# Shaping a nanobody against OsmC

The starting design is a nanobody that rests its CDR loops and part of its framework against a mostly helical patch of the target, osmotically inducible protein OsmC from the Bacteroidota/Chlorobiota group. Every structure and outcome here is a prediction, with no affinity measurement behind it.

Target sequence: MGNGEAFSPTDLFATSLGICGITTIAIKMKDMDINFDNTAVRVEKHMTTDLPRKVAKVIVEYTFAQRINELYRDTIRKIAESCPVALSISPEVEKVYIYNFPDQLPLRFDFEIISPLSASTFI

Starting nanobody: EVQLQASGGGLVQAGGSLRLSCAASRSIRKILITGWYRQAPGKQRELVASINDKGKTAYPDSVKGRFAISRDNAENTVYLQMNSLKPEDTAVYYCNTFLPSGDNFWGQGTQVTVSS

Folding the sequences together gives this model.
């Protein structure tokens, strides 16, 4: 979000929802062995197509940088979605949350056969 | 306001067992998840067992098969059964509970010491 474009007031509104969620998670889970550093936050703002002109939907996408205990994932979602900004904005604004939790650890044997198609990109 | 009390620690020989209890100071109507954590001197606090409101449990590899978490809803108490204890399990053990509001509570810890 914000890739060189000027931020409007409604961009700040939508961004505050995304930031509030991850900040609240980090605060409430500070003393646990869960690290939220380098979590990527992506926010999309969608305006109404009909009058009056207002924010219709905000999509918030979190991508966590480390593996998180599976049982705590529901708690993380609930904390983000009930952060102070989420609770303060109009219920007419649709809030959509997407959570990307990494599932793999780096040290793993993998005997999957690599397809030529998966190797077609010359990186 | 709400405090959790972890108890049941003590000194035990390697290979022995202990059962820890986590009780709330007041009745808690609904919880999201309770976790048992431990912290040895000079180390970071680590999760060793968790149980959610649906009764599902999870354990790190270091204790899997040796530790079992359970909940007695009638007494509003969460237990940690620790079997086949090793000297490296020596630590202060704490419990933490999250409420639906996102609020969470830590209790005072209980010392577990495993002698070789």
């Amino acid at each position: 979000m914000g890739n060189g474009e000027a931020f409007s007031p409604t961009d700040l509104f939508a961004t505050s929802l995304g930031i509030c969620g991850i900040t609240t998670i980090a605060i409430k889970m500070k003393d646990m062995d869960i690290n939220f550093d380098n979590t990527a936050v992506r926010v999309e703002k969608h305006m109404t197509t009909d009058l009056p002109r207002k924010v219709a939907k905000v999509i918030v996408e979190y991508t966590f940088a480390q593996r998180i205990n599976e049982l705590y994932r529901d708690t993380i979602r609930k904390i983000a979605e009930s952060c102070p900004v989420a609770l303060s904005i109009s219920p007419e604004v649709e809030k959509v949350y997407i959570y990307n939790f990494p599932d793999q650890l780096p040290l793993r044997f993998d005997f999957e056969i690599i397809s030529p198609l998966s190797a077609s990109t010359f990186i | 306001e709400v405090q959790l009390q972890a108890s049941g620690g003590g000194l035990v020989q390697a290979g022995g067992s202990l059962r820890l209890s986590c009780a709330a100071s007041r009745s808690i109507r609904k919880i999201l998840i309770t976790g048992w954590y431990r912290q040895a001197p000079g180390k970071q606090r680590e999760l060793v067992a968790s149980i959610n409101d649906k009764g599902k449990t999870a354990y790190p590899d270091s204790v899997k098969g040796r530790f079992a978490i359970s909940r007695d809803n009638a007494e509003n108490t969460v237990y940690l059964q620790m079997n086949s204890l090793k000297p490296e399990d020596t630590a202060v053990y704490y419990c933490n509970t999250f409420l639906p509001s996102g609020d969470n509570f830590w209790g005072q810890g209980t010392q577990v010491t495993v002698s070789s």

Numbering is sequential along each chain and follows no antibody scheme. Binder Phe98 in CDR3 sits among target Met29, Met32, Tyr72, Thr75 and Ile79. The binder's Ile33 lies against target Leu71 and Tyr72, while its framework residues Tyr37 and Trp106 meet target Met32. Binder Asp103 forms a salt bridge with target Lys28.

## Ala58Asn

What does Ala58Asn do in CDR2? The prediction stays about level. Alanine touches target Leu71, and asparagine also reaches target Asn69, to no evident benefit. The starting design remains the parent sequence, on which the next variant is built.

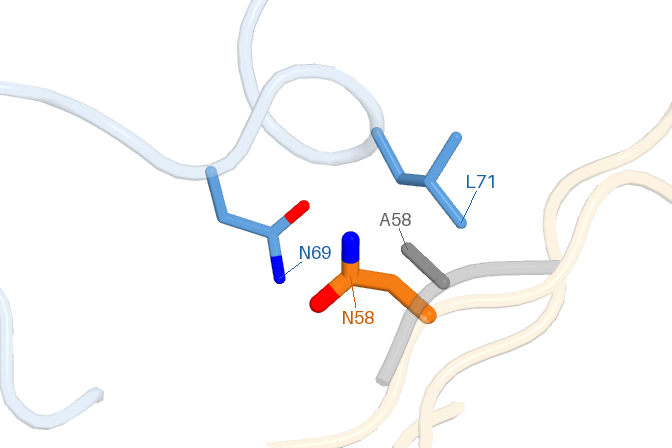
Ala58Asn is shown with the old side chain gray, the new one orange, and target Asn69 and Leu71 blue. Only one of the repeated predictions is pictured each time, with dashes for its possible hydrogen bonds; the discussion ignores those that don't recur across predictions.

## Ser50Gly

How does Ser50Gly fare? It comes out ahead in the prediction and becomes the parent sequence. This CDR2 serine only grazes target Asn69, Leu71 and Tyr72, and glycine just brushes Leu71.

Removing the side chain may let the surfaces settle differently. Binder Lys56 now meets target Glu70 and binder Trp106 hydrogen-bonds to target Asp31, although the binder's Leu47 and Asn96 give up contacts.

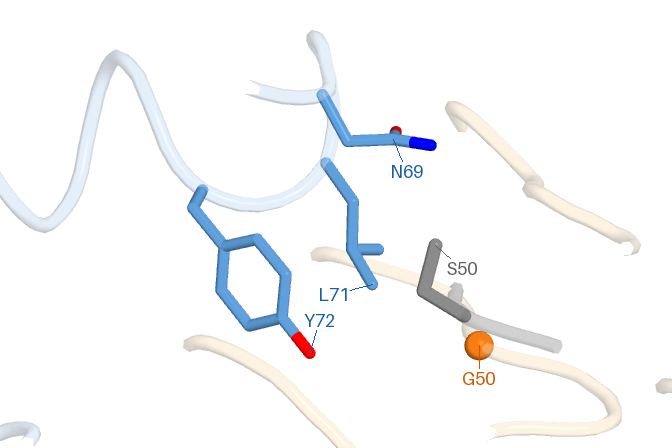
Ser50Gly appears beside target Asn69, Leu71 and Tyr72.

## Gly102Ser

What follows from Gly102Ser in CDR3? The calculation disfavors it. Serine rests on target Lys28, which glycine only skims, but binder Asn104 loses its hydrogen bond to that lysine's backbone and binder Trp106 leaves target Met32. A side chain here may disturb the loop.

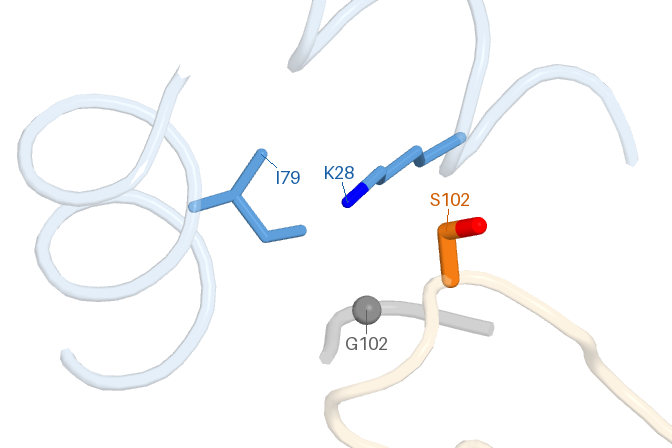
Gly102Ser is shown with target Lys28 and Ile79.

## Asp103Ser

Does Asp103Ser make a difference? It is predicted to diminish binding. Aspartate pairs with the positive charge of target Lys28, whereas serine finds no lasting partner. Hydrogen bonds from binder Tyr37 and Asn104 also disappear, and a new salt bridge from binder Lys56 to target Asp74 apparently cannot compensate.

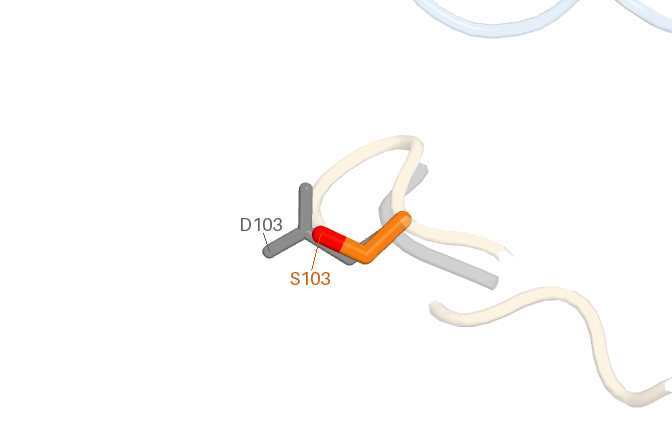
Asp103Ser is shown with the old binder laid onto the new pose and no target residue near enough to draw.

## Gly50Asn

Where does Gly50Asn leave the design? It is less likely to bind, by the model. In place of glycine's faint touch, asparagine hydrogen-bonds to target Asn69 and presses on Leu71 and Tyr72. Yet the binder's Lys56 and Trp106 contacts that arrived with glycine vanish, suggesting that filling this space costs more elsewhere than it gains.

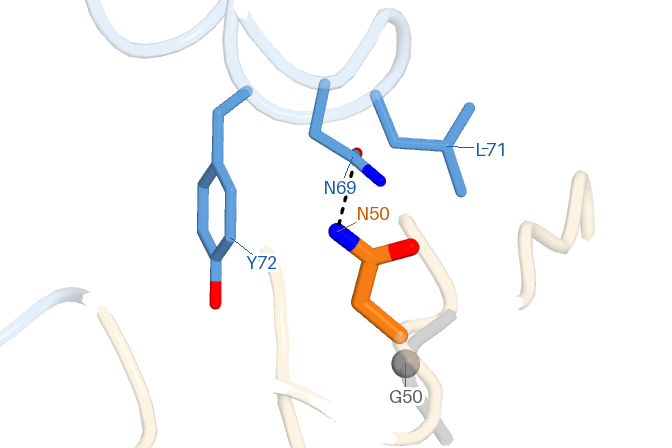
Gly50Asn sits near target Asn69, Leu71 and Tyr72.

## Gly102Ala

What about the methyl group added by Gly102Ala? This variant is inferior by the score. Alanine lies more firmly against target Lys28 and Ile79 with nothing lost elsewhere, so the contacts do not explain the result. Since serine also trails, the loop may need glycine's backbone freedom.

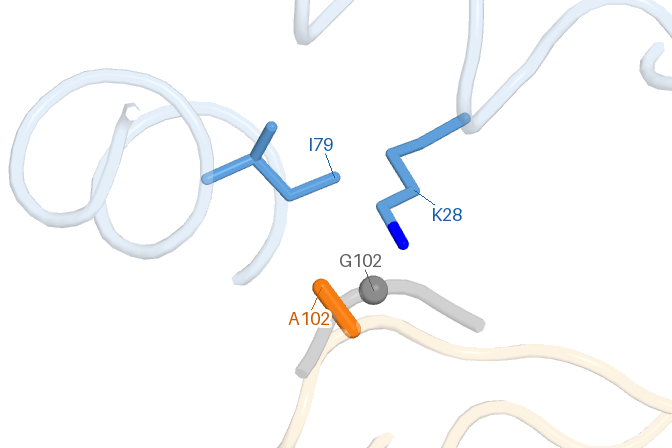
Gly102Ala is drawn alongside target Lys28 and Ile79.

## Ile51Leu/Asn52Gly/Phe98Pro

How does Ile51Leu/Asn52Gly/Phe98Pro compare? It comes out far behind in the prediction, and the nanobody cannot be placed reliably. In the parent sequence, binder Ile51 skims target Leu71, binder Asn52 hydrogen-bonds to that leucine's backbone, and binder Phe98 covers target Met29, Met32 and Thr75. Proline removes an aromatic ring and constrains the backbone, a plausible cause, though no single substitution can be blamed.

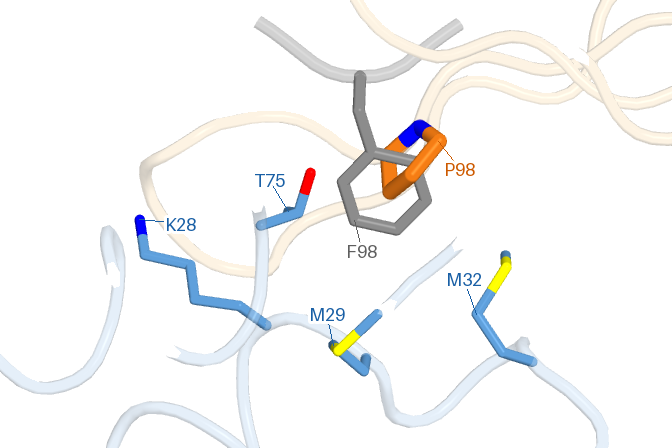
Phe98Pro is shown with the variant laid onto the earlier design's pose, near target Lys28, Met29, Met32 and Thr75.

## Ser101Tyr

What happens with Ser101Tyr? It is predicted to boost binding, and it joins Gly50 in the parent sequence. Serine hardly reaches target Lys28, while tyrosine settles against target Ser82. Its long, flat side chain probably lets CDR3 cover more of the helix.

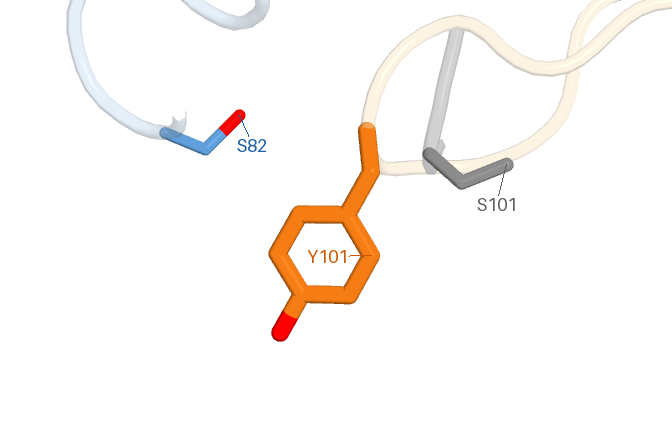
Ser101Tyr appears with target Ser82.

## Phe98Met

How does the design respond to Phe98Met? By the model, it becomes less likely to bind. Phenylalanine touches target Met29 and Met32, but methionine keeps only Met29. Binder Trp106 also parts from target Met32, and binder Leu32 from target Lys78. In this background, the flexible chain seems to fill the hydrophobic patch less well than the ring.

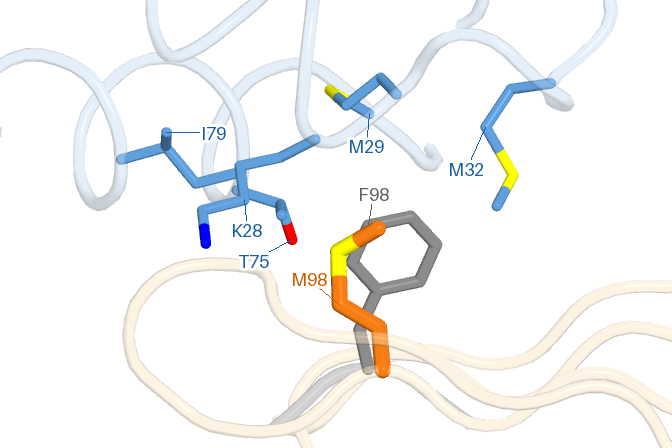
Phe98Met is shown among target Lys28, Met29, Met32, Thr75 and Ile79.

## Ala58Asn with Gly50 and Tyr101

What does Ala58Asn do in the current parent sequence? The calculation finds little difference, so alanine stays. Asparagine keeps the contact with target Leu71 and adds a hydrogen bond to target Asn69. That gain may be offset as binder Asn52 loses its bond to the target backbone and binder Lys56 leaves target Glu70.

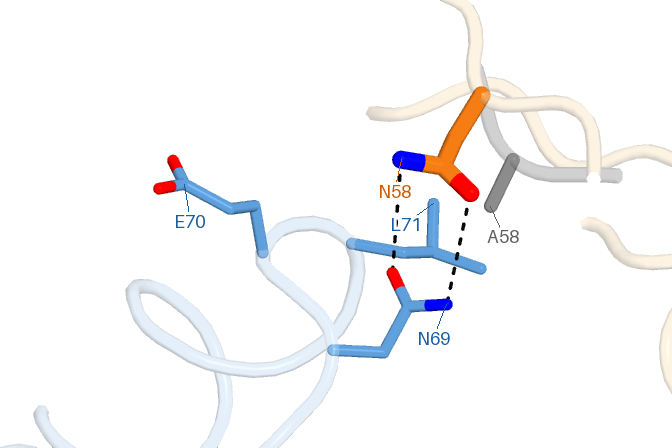
Ala58Asn is drawn with target Asn69, Glu70 and Leu71.

## Leu32Ala/Thr57Val/Phe98Met

What comes of Leu32Ala/Thr57Val/Phe98Met? The calculation favors it, and all three substitutions enter the parent sequence. Binder Leu32 leans on target Thr75 and Lys78, whereas alanine merely brushes Thr75. Binder position 57 makes no steady contact either way. Binder Met98 keeps phenylalanine's partners, target Met29 and Met32, and adds Thr75.

Target Lys78 loses its salt bridge with binder Asp53 but gains binder Tyr101, and binder Leu47 regains a backbone hydrogen bond with target Asp33. Methionine alone was disfavored, so its effect may depend on its companions, though their separate roles are unknown.

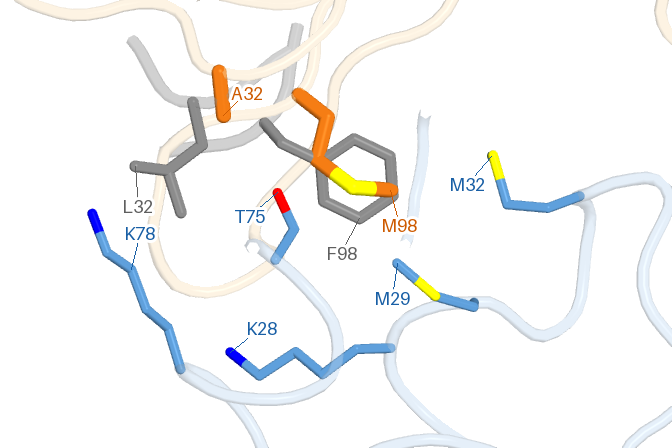
Phe98Met and Leu32Ala appear with target Lys28, Met29, Met32, Thr75 and Lys78.

## Asn52Tyr/Pro100Asn/Tyr101Gln

Where does Asn52Tyr/Pro100Asn/Tyr101Gln land? It is far inferior by the score. Binder Tyr52 keeps asparagine's hold on target Leu71 and adds a bond to the backbone of target Glu70, while binder Asn100 meets target Lys78 more closely than proline does. Binder Gln101, however, trades target Lys78 and Ser82 for a backbone hydrogen bond with Lys28. Losing the ring at 101 and proline's rigidity may outweigh the new bonds.

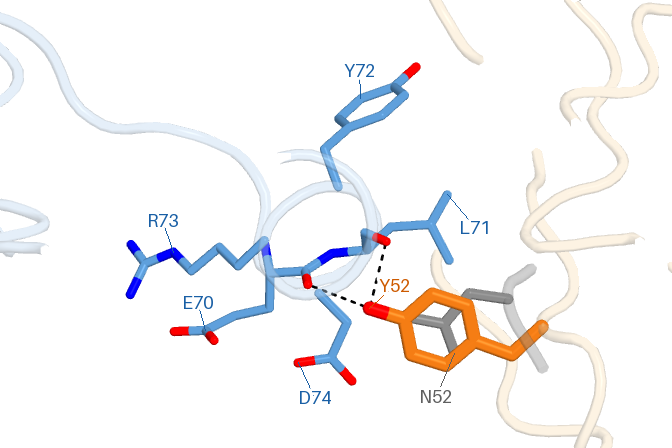
Asn52Tyr is shown beside target Glu70, Leu71, Tyr72, Arg73 and Asp74.

## Asn52Gly/Lys56Glu/Tyr101Asn

And Asn52Gly/Lys56Glu/Tyr101Asn? This combination is predicted to diminish binding. Glycine gives up the hydrogen bond to target Leu71, and glutamate replaces a salt bridge to target Glu70 with a like charge. Binder Asn101 abandons target Lys78 and Ser82 for a backbone bond with Lys28. Any of these could contribute.

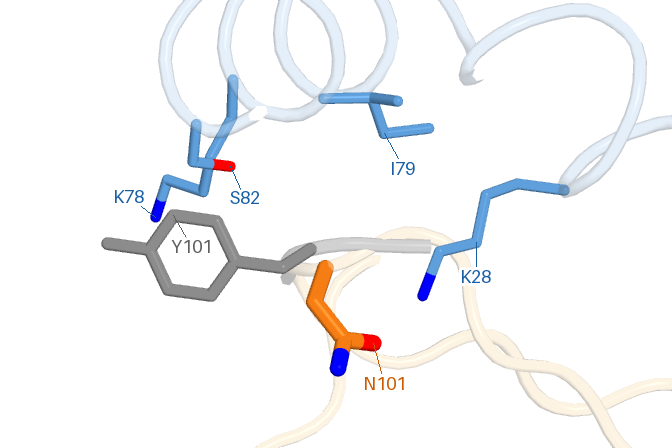
Tyr101Asn is drawn with target Lys28, Lys78, Ile79 and Ser82.

## Ile33Tyr/Gly50Val/Gly102Ser

What is the effect of Ile33Tyr/Gly50Val/Gly102Ser? The variant is strongly disfavored by the calculation, which yields no dependable arrangement of the complex. In the parent sequence, binder Ile33 fits against target Leu71 and Tyr72, and both glycines lightly touch the target. Each substitution adds bulk, so crowding is a reasonable guess.

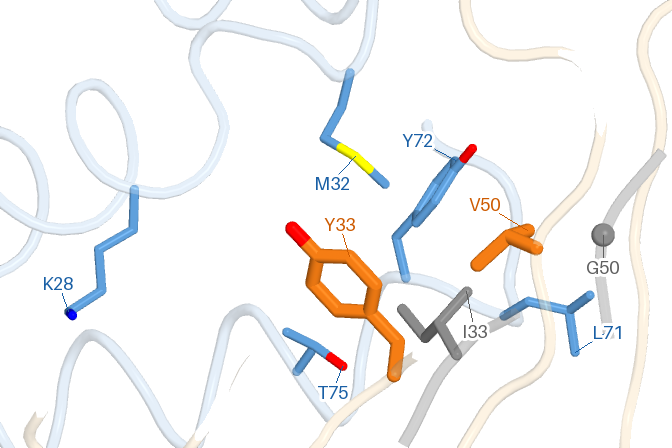
Ile33Tyr and Gly50Val appear with target Lys28, Met32, Leu71, Tyr72 and Thr75.

## Asn52Met

How does Asn52Met perform? It falls behind in the prediction. Methionine still touches target Leu71 but lacks the amide that bonds to its backbone. That loss may explain the result, despite a new backbone hydrogen bond between binder Tyr101 and target Lys28.

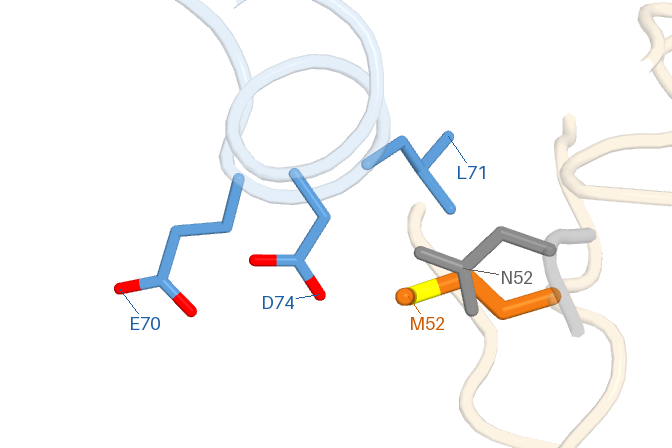
Asn52Met sits beside target Glu70, Leu71 and Asp74.

## Gly50Ser/Pro100Ser/Tyr101Thr

What does Gly50Ser/Pro100Ser/Tyr101Thr bring? The model makes it much less likely to bind. Binder Ser50 gains a hydrogen bond to target Asn69, and binder Ser100, like proline, only grazes target Thr75 and Lys78. Threonine loses tyrosine's hold on target Lys78 and Ser82, and binder Asn52 no longer bonds to target Leu71. Undoing two earlier gains together probably contributes.

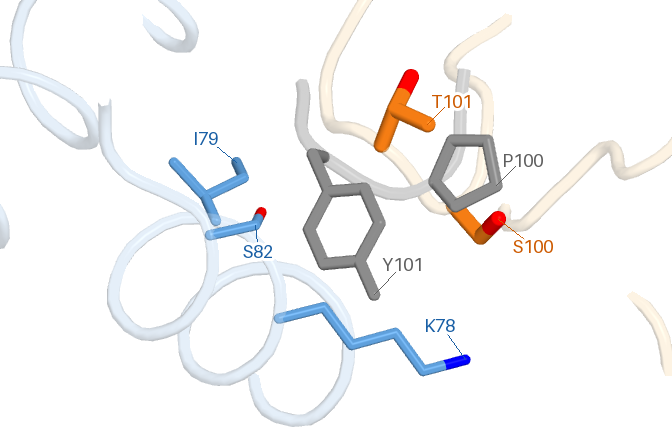
Tyr101Thr and Pro100Ser are shown with target Lys78, Ile79 and Ser82.

## Leu32Ala/Ser50Gly/Thr57Val/Phe98Met/Ser101Tyr

The best design overall carries these five substitutions. It comes out far ahead of the start in the prediction, with a confidently modelled interface.

Final nanobody: EVQLQASGGGLVQAGGSLRLSCAASRSIRKIAITGWYRQAPGKQRELVAGINDKGKVAYPDSVKGRFAISRDNAENTVYLQMNSLKPEDTAVYYCNTMLPYGDNFWGQGTQVTVSS

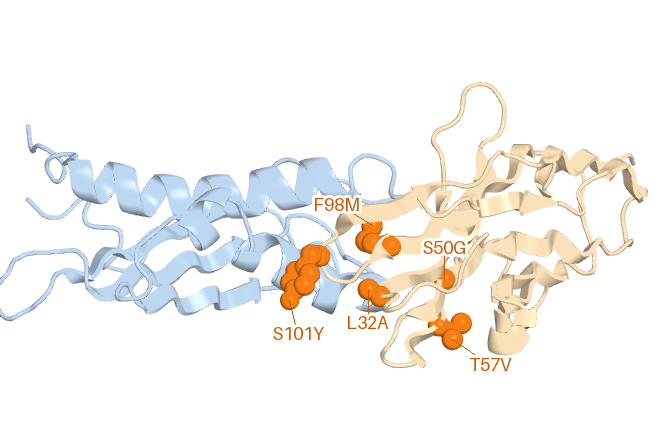
The final complex shows the target in pale blue, the binder in pale orange, and side chains that differ from the start as orange spheres.

Against this target, the predictions favor a hydrophobic center. Binder Ile33, Leu47 and Ala58 gather around target Leu71, while binder Tyr37, Met98 and Trp106 cover target Met32. Binder position 98 suits a large nonpolar side chain, with methionine favored only alongside Leu32Ala/Thr57Val.

Around that center, the favored binder has a tyrosine at 101 lying on target Lys78 and Ser82, and an amide at 52 bonding to the backbone of target Leu71. Its charges complement the target's: binder Asp103, Lys54 and Lys56 pair with target Lys28, Asp74 and Glu70, respectively, though only Asp103 was tested alone.

The predictions argue against adding side chains at binder Gly50 or Gly102, removing the acid at 103, or trading the ring at 101 for a smaller polar group. An extra hydrogen bond to target Asn69 brings no predicted gain in any variant that makes it, so each new contact needs weighing against those it displaces.